The target was the ribosome-associated translation inhibitor RaiA from Alphaproteobacteria, with the sequence: MQVRVSGKRMEIGGALPQRVRLQVQSAIEKYFDGGAHVSVVFSREGTFLRADCMVHLDSGIVLKAAGDGNDAYRAFDEALQRMEKRVRRYMRRLKGHHDRGRPPKGALS

The starting binder was a nanobody (VHH), with the sequence: QVQLVESGGGLVQAGGSLRLSCAASGFEDDDYSVVWYRQAPGKEREWVAAINDDGSRIEYADSVKGRFTISRDNAKNTVYLQMNSLKPEDTAVYYCIVSHAERYWGQGTQVTVSA

Co-folded model of the target and the binder:
């Protein structure tokens, strides 16, 4: 899984890029058999930090999650937790679409 | 179509209170965080308060800590900002910003605090 870390109008250095890479791999790599590219873009709004996470699948599907915090790690943690939930929901929908046992239309409740 | 509507602004004397609302619609779930920002004329936008999707994590700017309280009612898809002990320096347009897949912005609500 490739993970790109970049900043918009802010420096991205030190331990942040490697920590982001490790945490993304730990949280979401298991859902994708090497067919995903992840980007995490950090930006600043005054003293508040933003993280924008995108997962691009080879199929052309893009999953997005945004997060905010009073530092870059908190902003990223919010974005990653949201991304993990969105990945799980996407994987659940994918299983539902491949399942021929869709519930028949029932009477309206 | 995602829509955000801020409300509850107005004119109030120093020491007074207002309650702002940020009503969200068009989201497929309630898995979003909300940040209140404010901007006074000629000044940079300033974050004020933030709340995550279930309210378990809440943060305040030092300038409002102890005076403002953020909360949410997910049944109504609404986030509130209770503003007490208002000061003239709290005068600004207040915006709610929702972070979900992307970020969404409302039109803002004016708060004016007279001395």
């Amino acid at each position: 899984m490739q993970v790109r870390v970049s900043g918009k109008r802010m420096e991205i250095g030190g331990a942040l890029p490697q920590r982001v890479r490790l945490q993304v791999q730990s949280a979401i790599e298991k859902y994708f058999d090497g067919g995903a590219h992840v980007s995490v873009v950090f930006s600043r709004e005054g003293t508040f930090l933003r993280a924008d996470c995108m997962v691009h699948l080879d199929s052309g599907i893009v999953l997005k999650a945004a997060g905010d915090g009073n530092d870059a790690y908190r902003a990223f943690d919010e974005a990653l937790q949201r991304m993990e939930k969105r990945v799980r929901r996407y994987m659940r929908r994918l299983k539902g679409h491949h399942d021929r046992g869709r519930p028949p239309k029932g009477a309206l409740s | 179509q995602v829509q955000l509507v801020e409300s509850g602004g107005g004119l109030v004397q120093a020491g007074g209170s207002l309650r702002l609302s940020c009503a969200a619609s068009g989201f497929e779930d309630d898995d979003y965080s909300v940040v209140w920002y404010r901007q006074a004329p000629g000044k940079e936008r300033e974050w004020v308060a933030a709340i995550n999707d279930d309210g378990s994590r809440i943060e305040y700017a030092d300038s409002v800590k102890g005076r403002f309280t953020i909360s949410r009612d997910n049944a109504k898809n609404t986030v509130y900002l209770q503003m007490n002990s208002l000061k003239p320096e709290d005068t600004a347009v207040y915006y709610c910003i929702v972070s979900h897949a992307e970020r969404y912005w409302g039109q803002g609500t004016q708060v004016t605090v007279s001395a």

The site spanned a strand surface of the target, including Phe48, Arg50, Asp52, Ala66 and Asp68, and a helical face bearing Arg74, Glu78, Arg82, Lys85, Arg86 and Arg89. The nanobody's acidic CDR1 loop faced the basic end of this helix, CDR2 lay near target Glu78, and CDR3 ran along the strands. Residues are numbered sequentially along each chain, not by an antibody scheme. All structures and binding effects described here were computed, and none was measured.

The first step, p.Arg103Gln, changed a CDR3 arginine that formed salt bridges with target Asp52 and Asp68, hydrogen-bonded to the Gly67 backbone, and lay against Ala66 and the like-charged Arg50. Predicted binding was reduced, and the starting design remained the current lead. The glutamine touched and hydrogen-bonded to target Arg50, but both salt bridges were gone. Pairing with the two aspartates apparently outweighed any repulsion between the arginines.

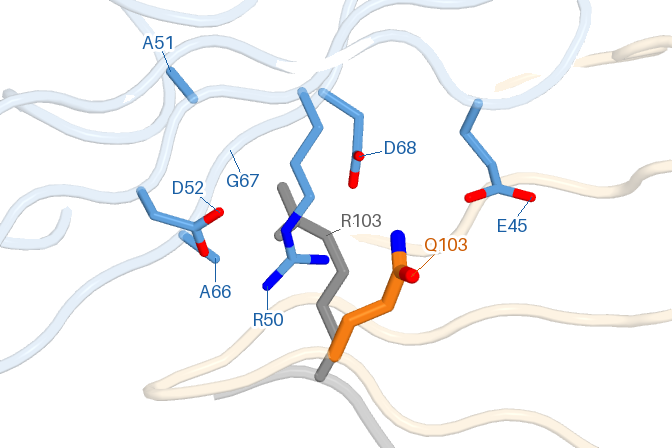
The p.Arg103Gln change, with the old side chain in gray, the new one in orange, and target residues including Arg50, Asp52 and Asp68 in blue. In every panel, a dashed line is a polar contact in that particular model; some don't hold up in repeat predictions, and the text doesn't count them.

In CDR2, p.Arg57Tyr replaced an arginine that made a salt bridge with target Glu78. The variant was a better predicted binder and became the current lead. Its tyrosine rested against target Gly69, Arg74 and Glu78 and hydrogen-bonded to the Asn70 backbone, while binder Glu59 switched from target Arg74 to Asn70. A broad, neutral ring with a polar tip probably suited this patch of mixed charge better than a positive side chain did.

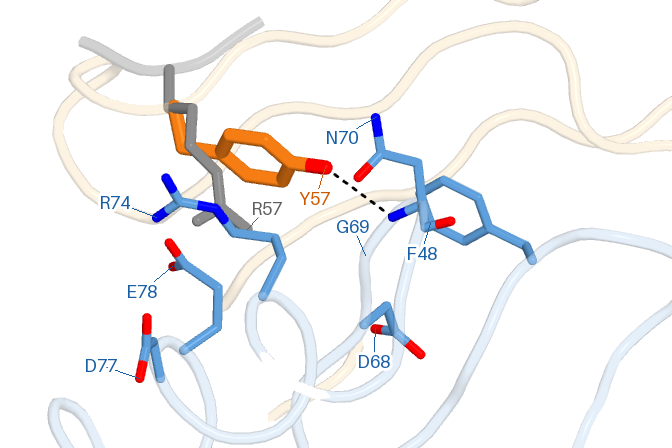
The p.Arg57Tyr change beside target Gly69, Asn70, Arg74 and Glu78.

The next step, p.Asn52Leu, altered a CDR2 asparagine that was hydrogen-bonded to target Glu78. Predicted binding was greatly reduced. Leucine touched the glutamate but could not hydrogen-bond to it, and binder Tyr57 lost its own contact there. Target Glu78 now had both a hydrocarbon and the negative binder Asp53 nearby, probably a poor environment for a carboxylate.

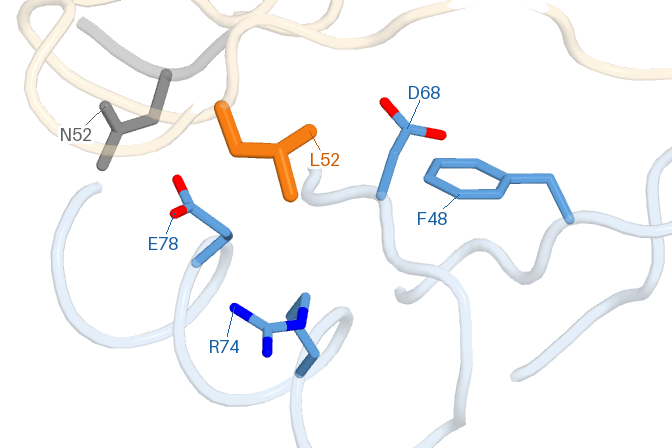
The p.Asn52Leu change with target Phe48, Asp68, Arg74 and Glu78.

In CDR1, p.Glu28Ile changed a glutamate that, in the current lead, paired with target Arg86 and Arg89. This was predicted to be very harmful. Isoleucine only grazed Arg89, and the backbone hydrogen bond between binder His100 and target Ala66 also disappeared. The likely cause was the loss of a negative charge beside two arginines, with almost no packing gained in return.

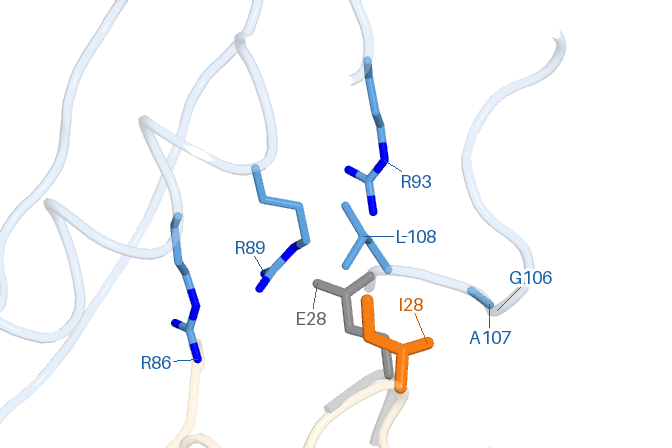
The p.Glu28Ile change near target Arg86, Arg89 and Arg93.

In the same loop, p.Asp31Gln replaced an aspartate that formed salt bridges with target Arg82 and Lys85 and also met Arg82 through packing and a backbone hydrogen bond. The result was a far poorer predicted binder. Glutamine lay against target Lys85, and its backbone bonded to Arg86. Although binder Asp53 picked up a salt bridge to target Arg82, a neutral amide seemed unable to stand in for the acid at position 31.

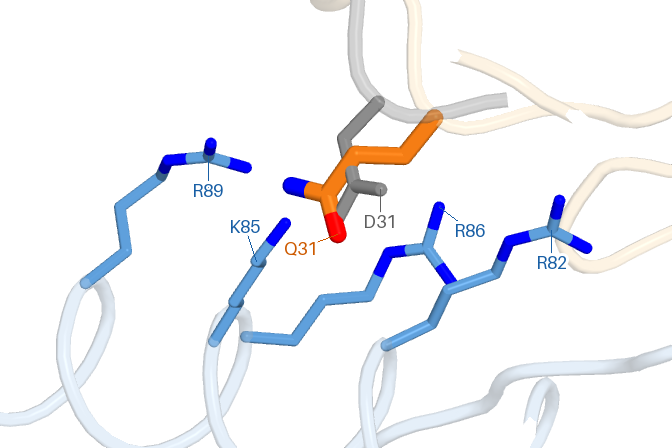
The p.Asp31Gln change among target Arg82, Lys85, Arg86 and Arg89.

The change p.Ala50Ile concerned a CDR2 alanine in contact with target Phe48. Predicted binding was improved, and Ile50 joined Tyr57 in the current lead. Isoleucine kept the Phe48 contact and also reached target Asp68. Binder Tyr57 gained a further hydrogen bond to target Asn70, as binder Glu59 lost its hold on that residue. The larger aliphatic side chain plausibly filled space that alanine had left empty.

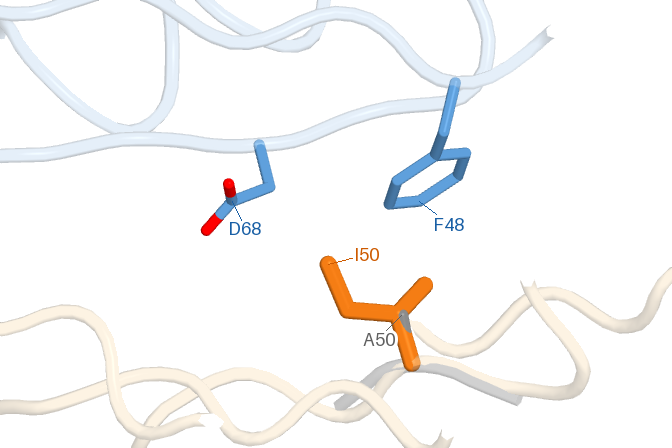
The p.Ala50Ile change next to target Phe48 and Asp68.

With p.Tyr57Ile, the residue changed was the tyrosine that lay across target Gly69, Arg74 and Glu78 and made two hydrogen bonds with Asn70. Predicted binding was sharply reduced. Isoleucine made only a glancing contact with target Gln81, and the hydrogen bond from binder Asn52 to target Glu78 was lost. A short, branched side chain probably could not span the surface that the ring had covered.

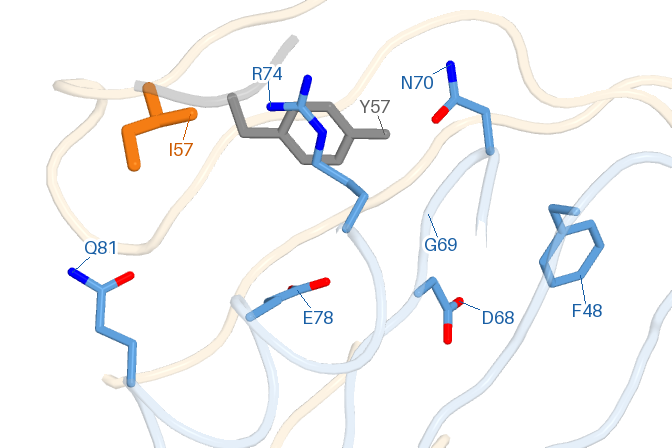
The p.Tyr57Ile change with target Gly69, Asn70, Arg74, Glu78 and Gln81.

The following step, p.Tyr32Val, changed a CDR1 tyrosine that only brushed target Arg82. The variant was a much poorer predicted binder. Valine's contact was equally marginal, so direct contacts did not explain the result. The neighbouring binder Asp31, however, traded its salt bridges with target Arg82 and Lys85 for one with Arg86, suggesting that the tyrosine helped to position the loop.

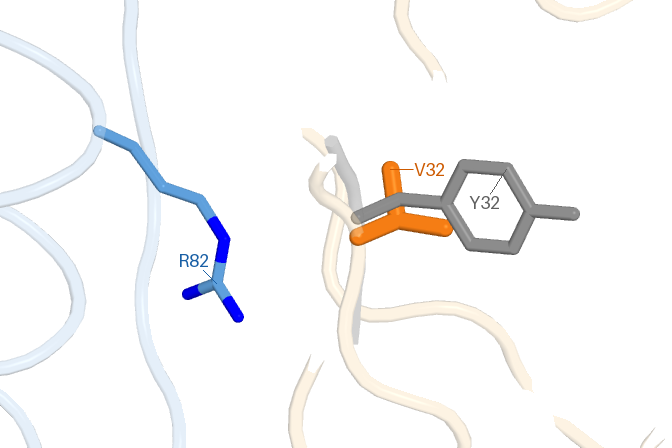
The p.Tyr32Val change near target Arg82.

In CDR3, p.Ser99Arg replaced a serine that sat against target Ala66 and hydrogen-bonded to Asp68. The change was predicted to be severely harmful. The nanobody could no longer be placed reliably on the target, so no new contacts could be assigned. Arginine may simply have been too large for this position, despite the nearby negative charge.

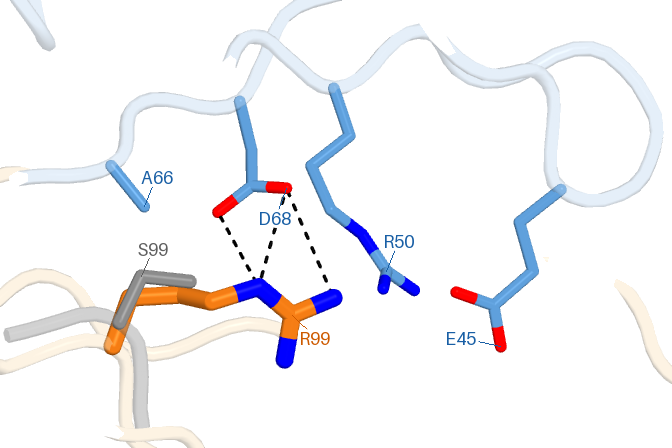
The p.Ser99Arg change with target Glu45, Arg50, Ala66 and Asp68.

Next, p.Arg103Glu reversed the charge of the arginine that bridged target Asp52 and Asp68, touched Arg50 and Ala66, and now bonded to the backbones of Ala51 and Gly67. Predicted binding was greatly reduced. The glutamate found no stable partner, and the nanobody shifted on the target. Repulsion from the two aspartates probably overwhelmed any attraction to target Arg50.

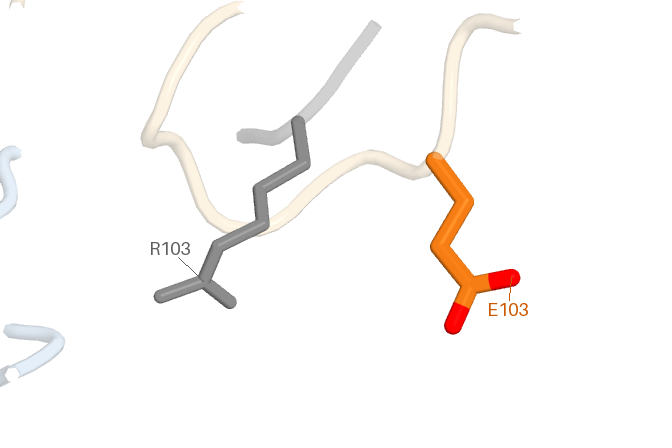
The p.Arg103Glu change, with the old binder laid onto the new pose and no target residue close enough to be drawn.

At the same position, p.Arg103Asn put a short amide in place of the arginine paired with target Asp52 and Asp68. This gave a far poorer predicted binder. Asparagine made only a hydrogen bond to target Arg50, while binder Ser99 and His100 lost their contacts with target Ala66. Like glutamine, it lacked the charge for salt bridges, and its short reach may also have unsettled CDR3.

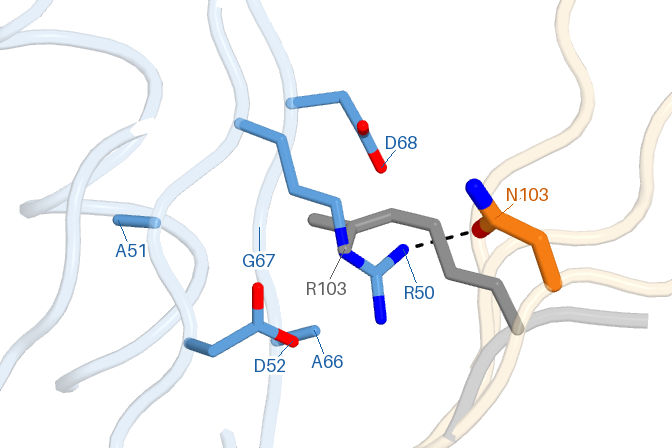
The p.Arg103Asn change beside target Arg50, Asp52, Ala66 and Asp68.

The change p.Tyr57Leu returned to the ring that contacted target Gly69, Asn70, Arg74 and Glu78. It was predicted to be very harmful. Leucine still touched Arg74 and Glu78 but missed Gly69 and Asn70, and binder Asn52 again lost its bond to target Glu78. Together with the isoleucine result, this suggested that hydrophobic bulk could not replace the flat ring and its hydroxyl.

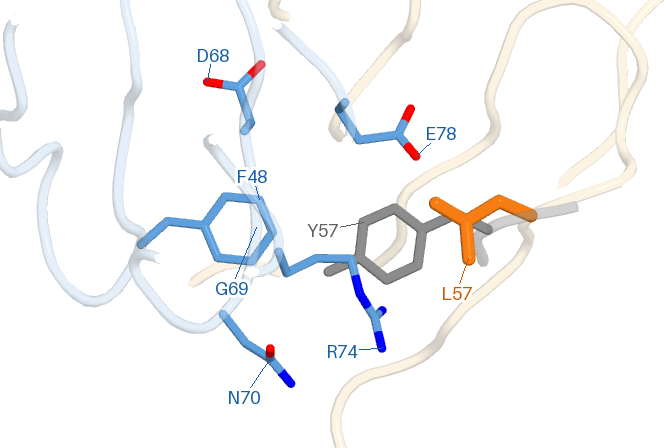
The p.Tyr57Leu change with target Gly69, Asn70, Arg74 and Glu78.

Further along CDR2, p.Glu59Asn altered a glutamate that by then scarcely reached target Asn70. Predicted binding was essentially unchanged, and the current lead kept Glu59. The asparagine formed a hydrogen bond with target Asn70. Such a bond may have added little because it replaced similar bonds to water.

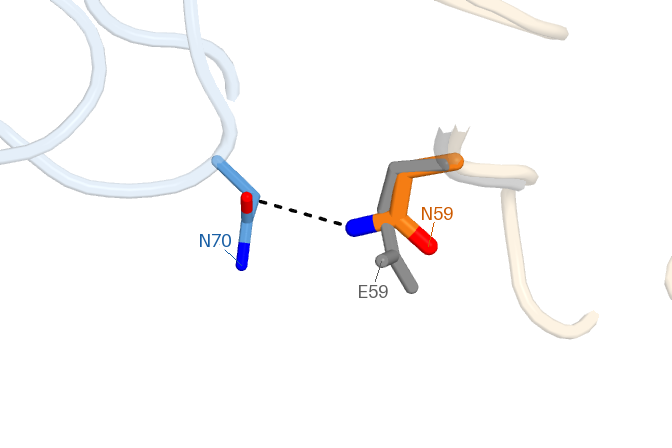
The p.Glu59Asn change next to target Asn70.

In CDR3, p.His100Tyr replaced a histidine that hydrogen-bonded to target Arg86 and paired backbone to backbone with Ala66. The change was predicted to be harmless but brought no clear gain, and it was not retained. Tyrosine preserved the backbone bond and lay against Arg86 instead of bonding to it. The position probably tolerated either ring because the main-chain pairing survived and one side-chain contact replaced another.

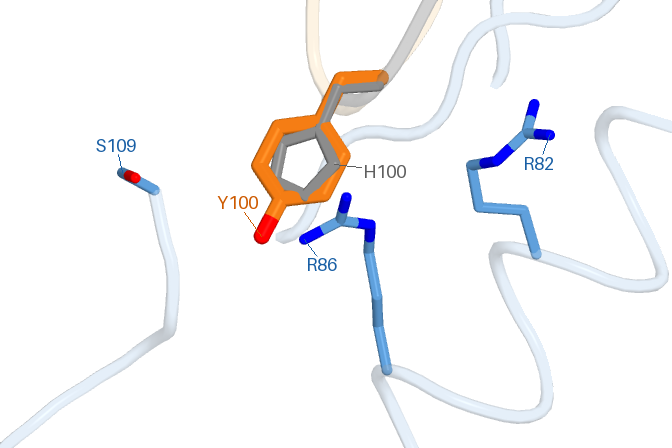
The p.His100Tyr change near target Arg82, Arg86 and Ser109.

With p.Arg103Tyr, an aromatic residue took the place of the arginine that engaged target Asp52, Asp68 and the adjacent backbone. Predicted binding was strongly reduced. The ring rested on target Arg50 and Asp68 but made neither the salt bridges nor the backbone hydrogen bonds. As with the other replacements here, the missing positive guanidinium group was the likeliest cause.

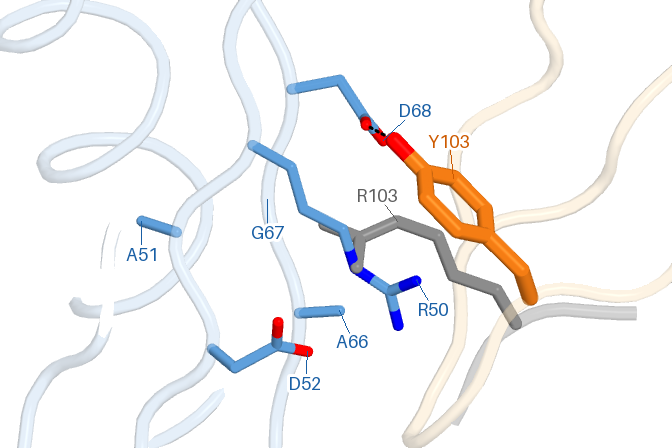
The p.Arg103Tyr change among target Arg50, Ala51, Asp52, Gly67 and Asp68.

In CDR2, p.Ile50Tyr changed the isoleucine lying against target Phe48 and Asp68. The variant was a poorer predicted binder. Tyrosine kept the Phe48 contact but exchanged Asp68 for packing and a hydrogen bond with target Glu78. Binder Asn52 lost its bond to that glutamate, and binder Tyr57 lost contact with target Gly69. The position seemed to have room for more than alanine, but not for a ring that disturbed its neighbours.

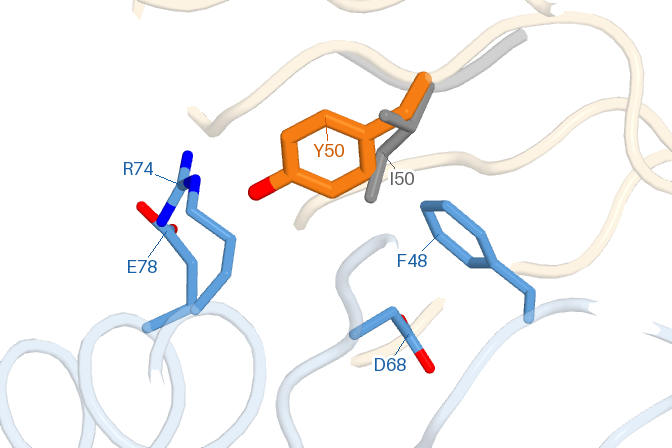
The p.Ile50Tyr change with target Phe48, Asp68, Arg74 and Glu78.

The best design overall carried p.Arg57Tyr and p.Ala50Ile. It was a far better predicted binder than the starting nanobody, and its interface was modelled with confidence. Its sequence was: QVQLVESGGGLVQAGGSLRLSCAASGFEDDDYSVVWYRQAPGKEREWVAIINDDGSYIEYADSVKGRFTISRDNAKNTVYLQMNSLKPEDTAVYYCIVSHAERYWGQGTQVTVSA

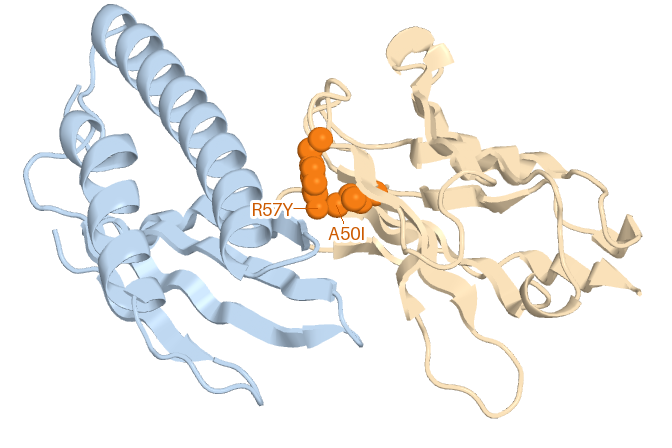
The whole final complex, with the target in pale blue, the binder in pale orange, and the side chains of Ile50 and Tyr57 as orange spheres.

Taken together, the predictions favored a binder that matched the target's charges locally. Acidic side chains at binder positions 28 and 31 suited the basic helix, while arginine at 103 suited target Asp52 and Asp68. In CDR2, they favored a medium-sized aliphatic residue at 50 against target Phe48, a hydrogen-bonding asparagine at 52 for target Glu78, and tyrosine at 57 across the patch from target Gly69 to Glu78. They also favored keeping binder Tyr32, probably as a loop support, and the small Ser99 beside the backbone pairing with target Ala66. Binder positions 59 and 100 each tolerated the one alternative tried. The changes to avoid, on these predictions, were neutralizing the acids at 28 and 31, replacing Arg103, putting aliphatic residues at 32, 52 or 57, and introducing side chains as large as tyrosine at 50 or arginine at 99.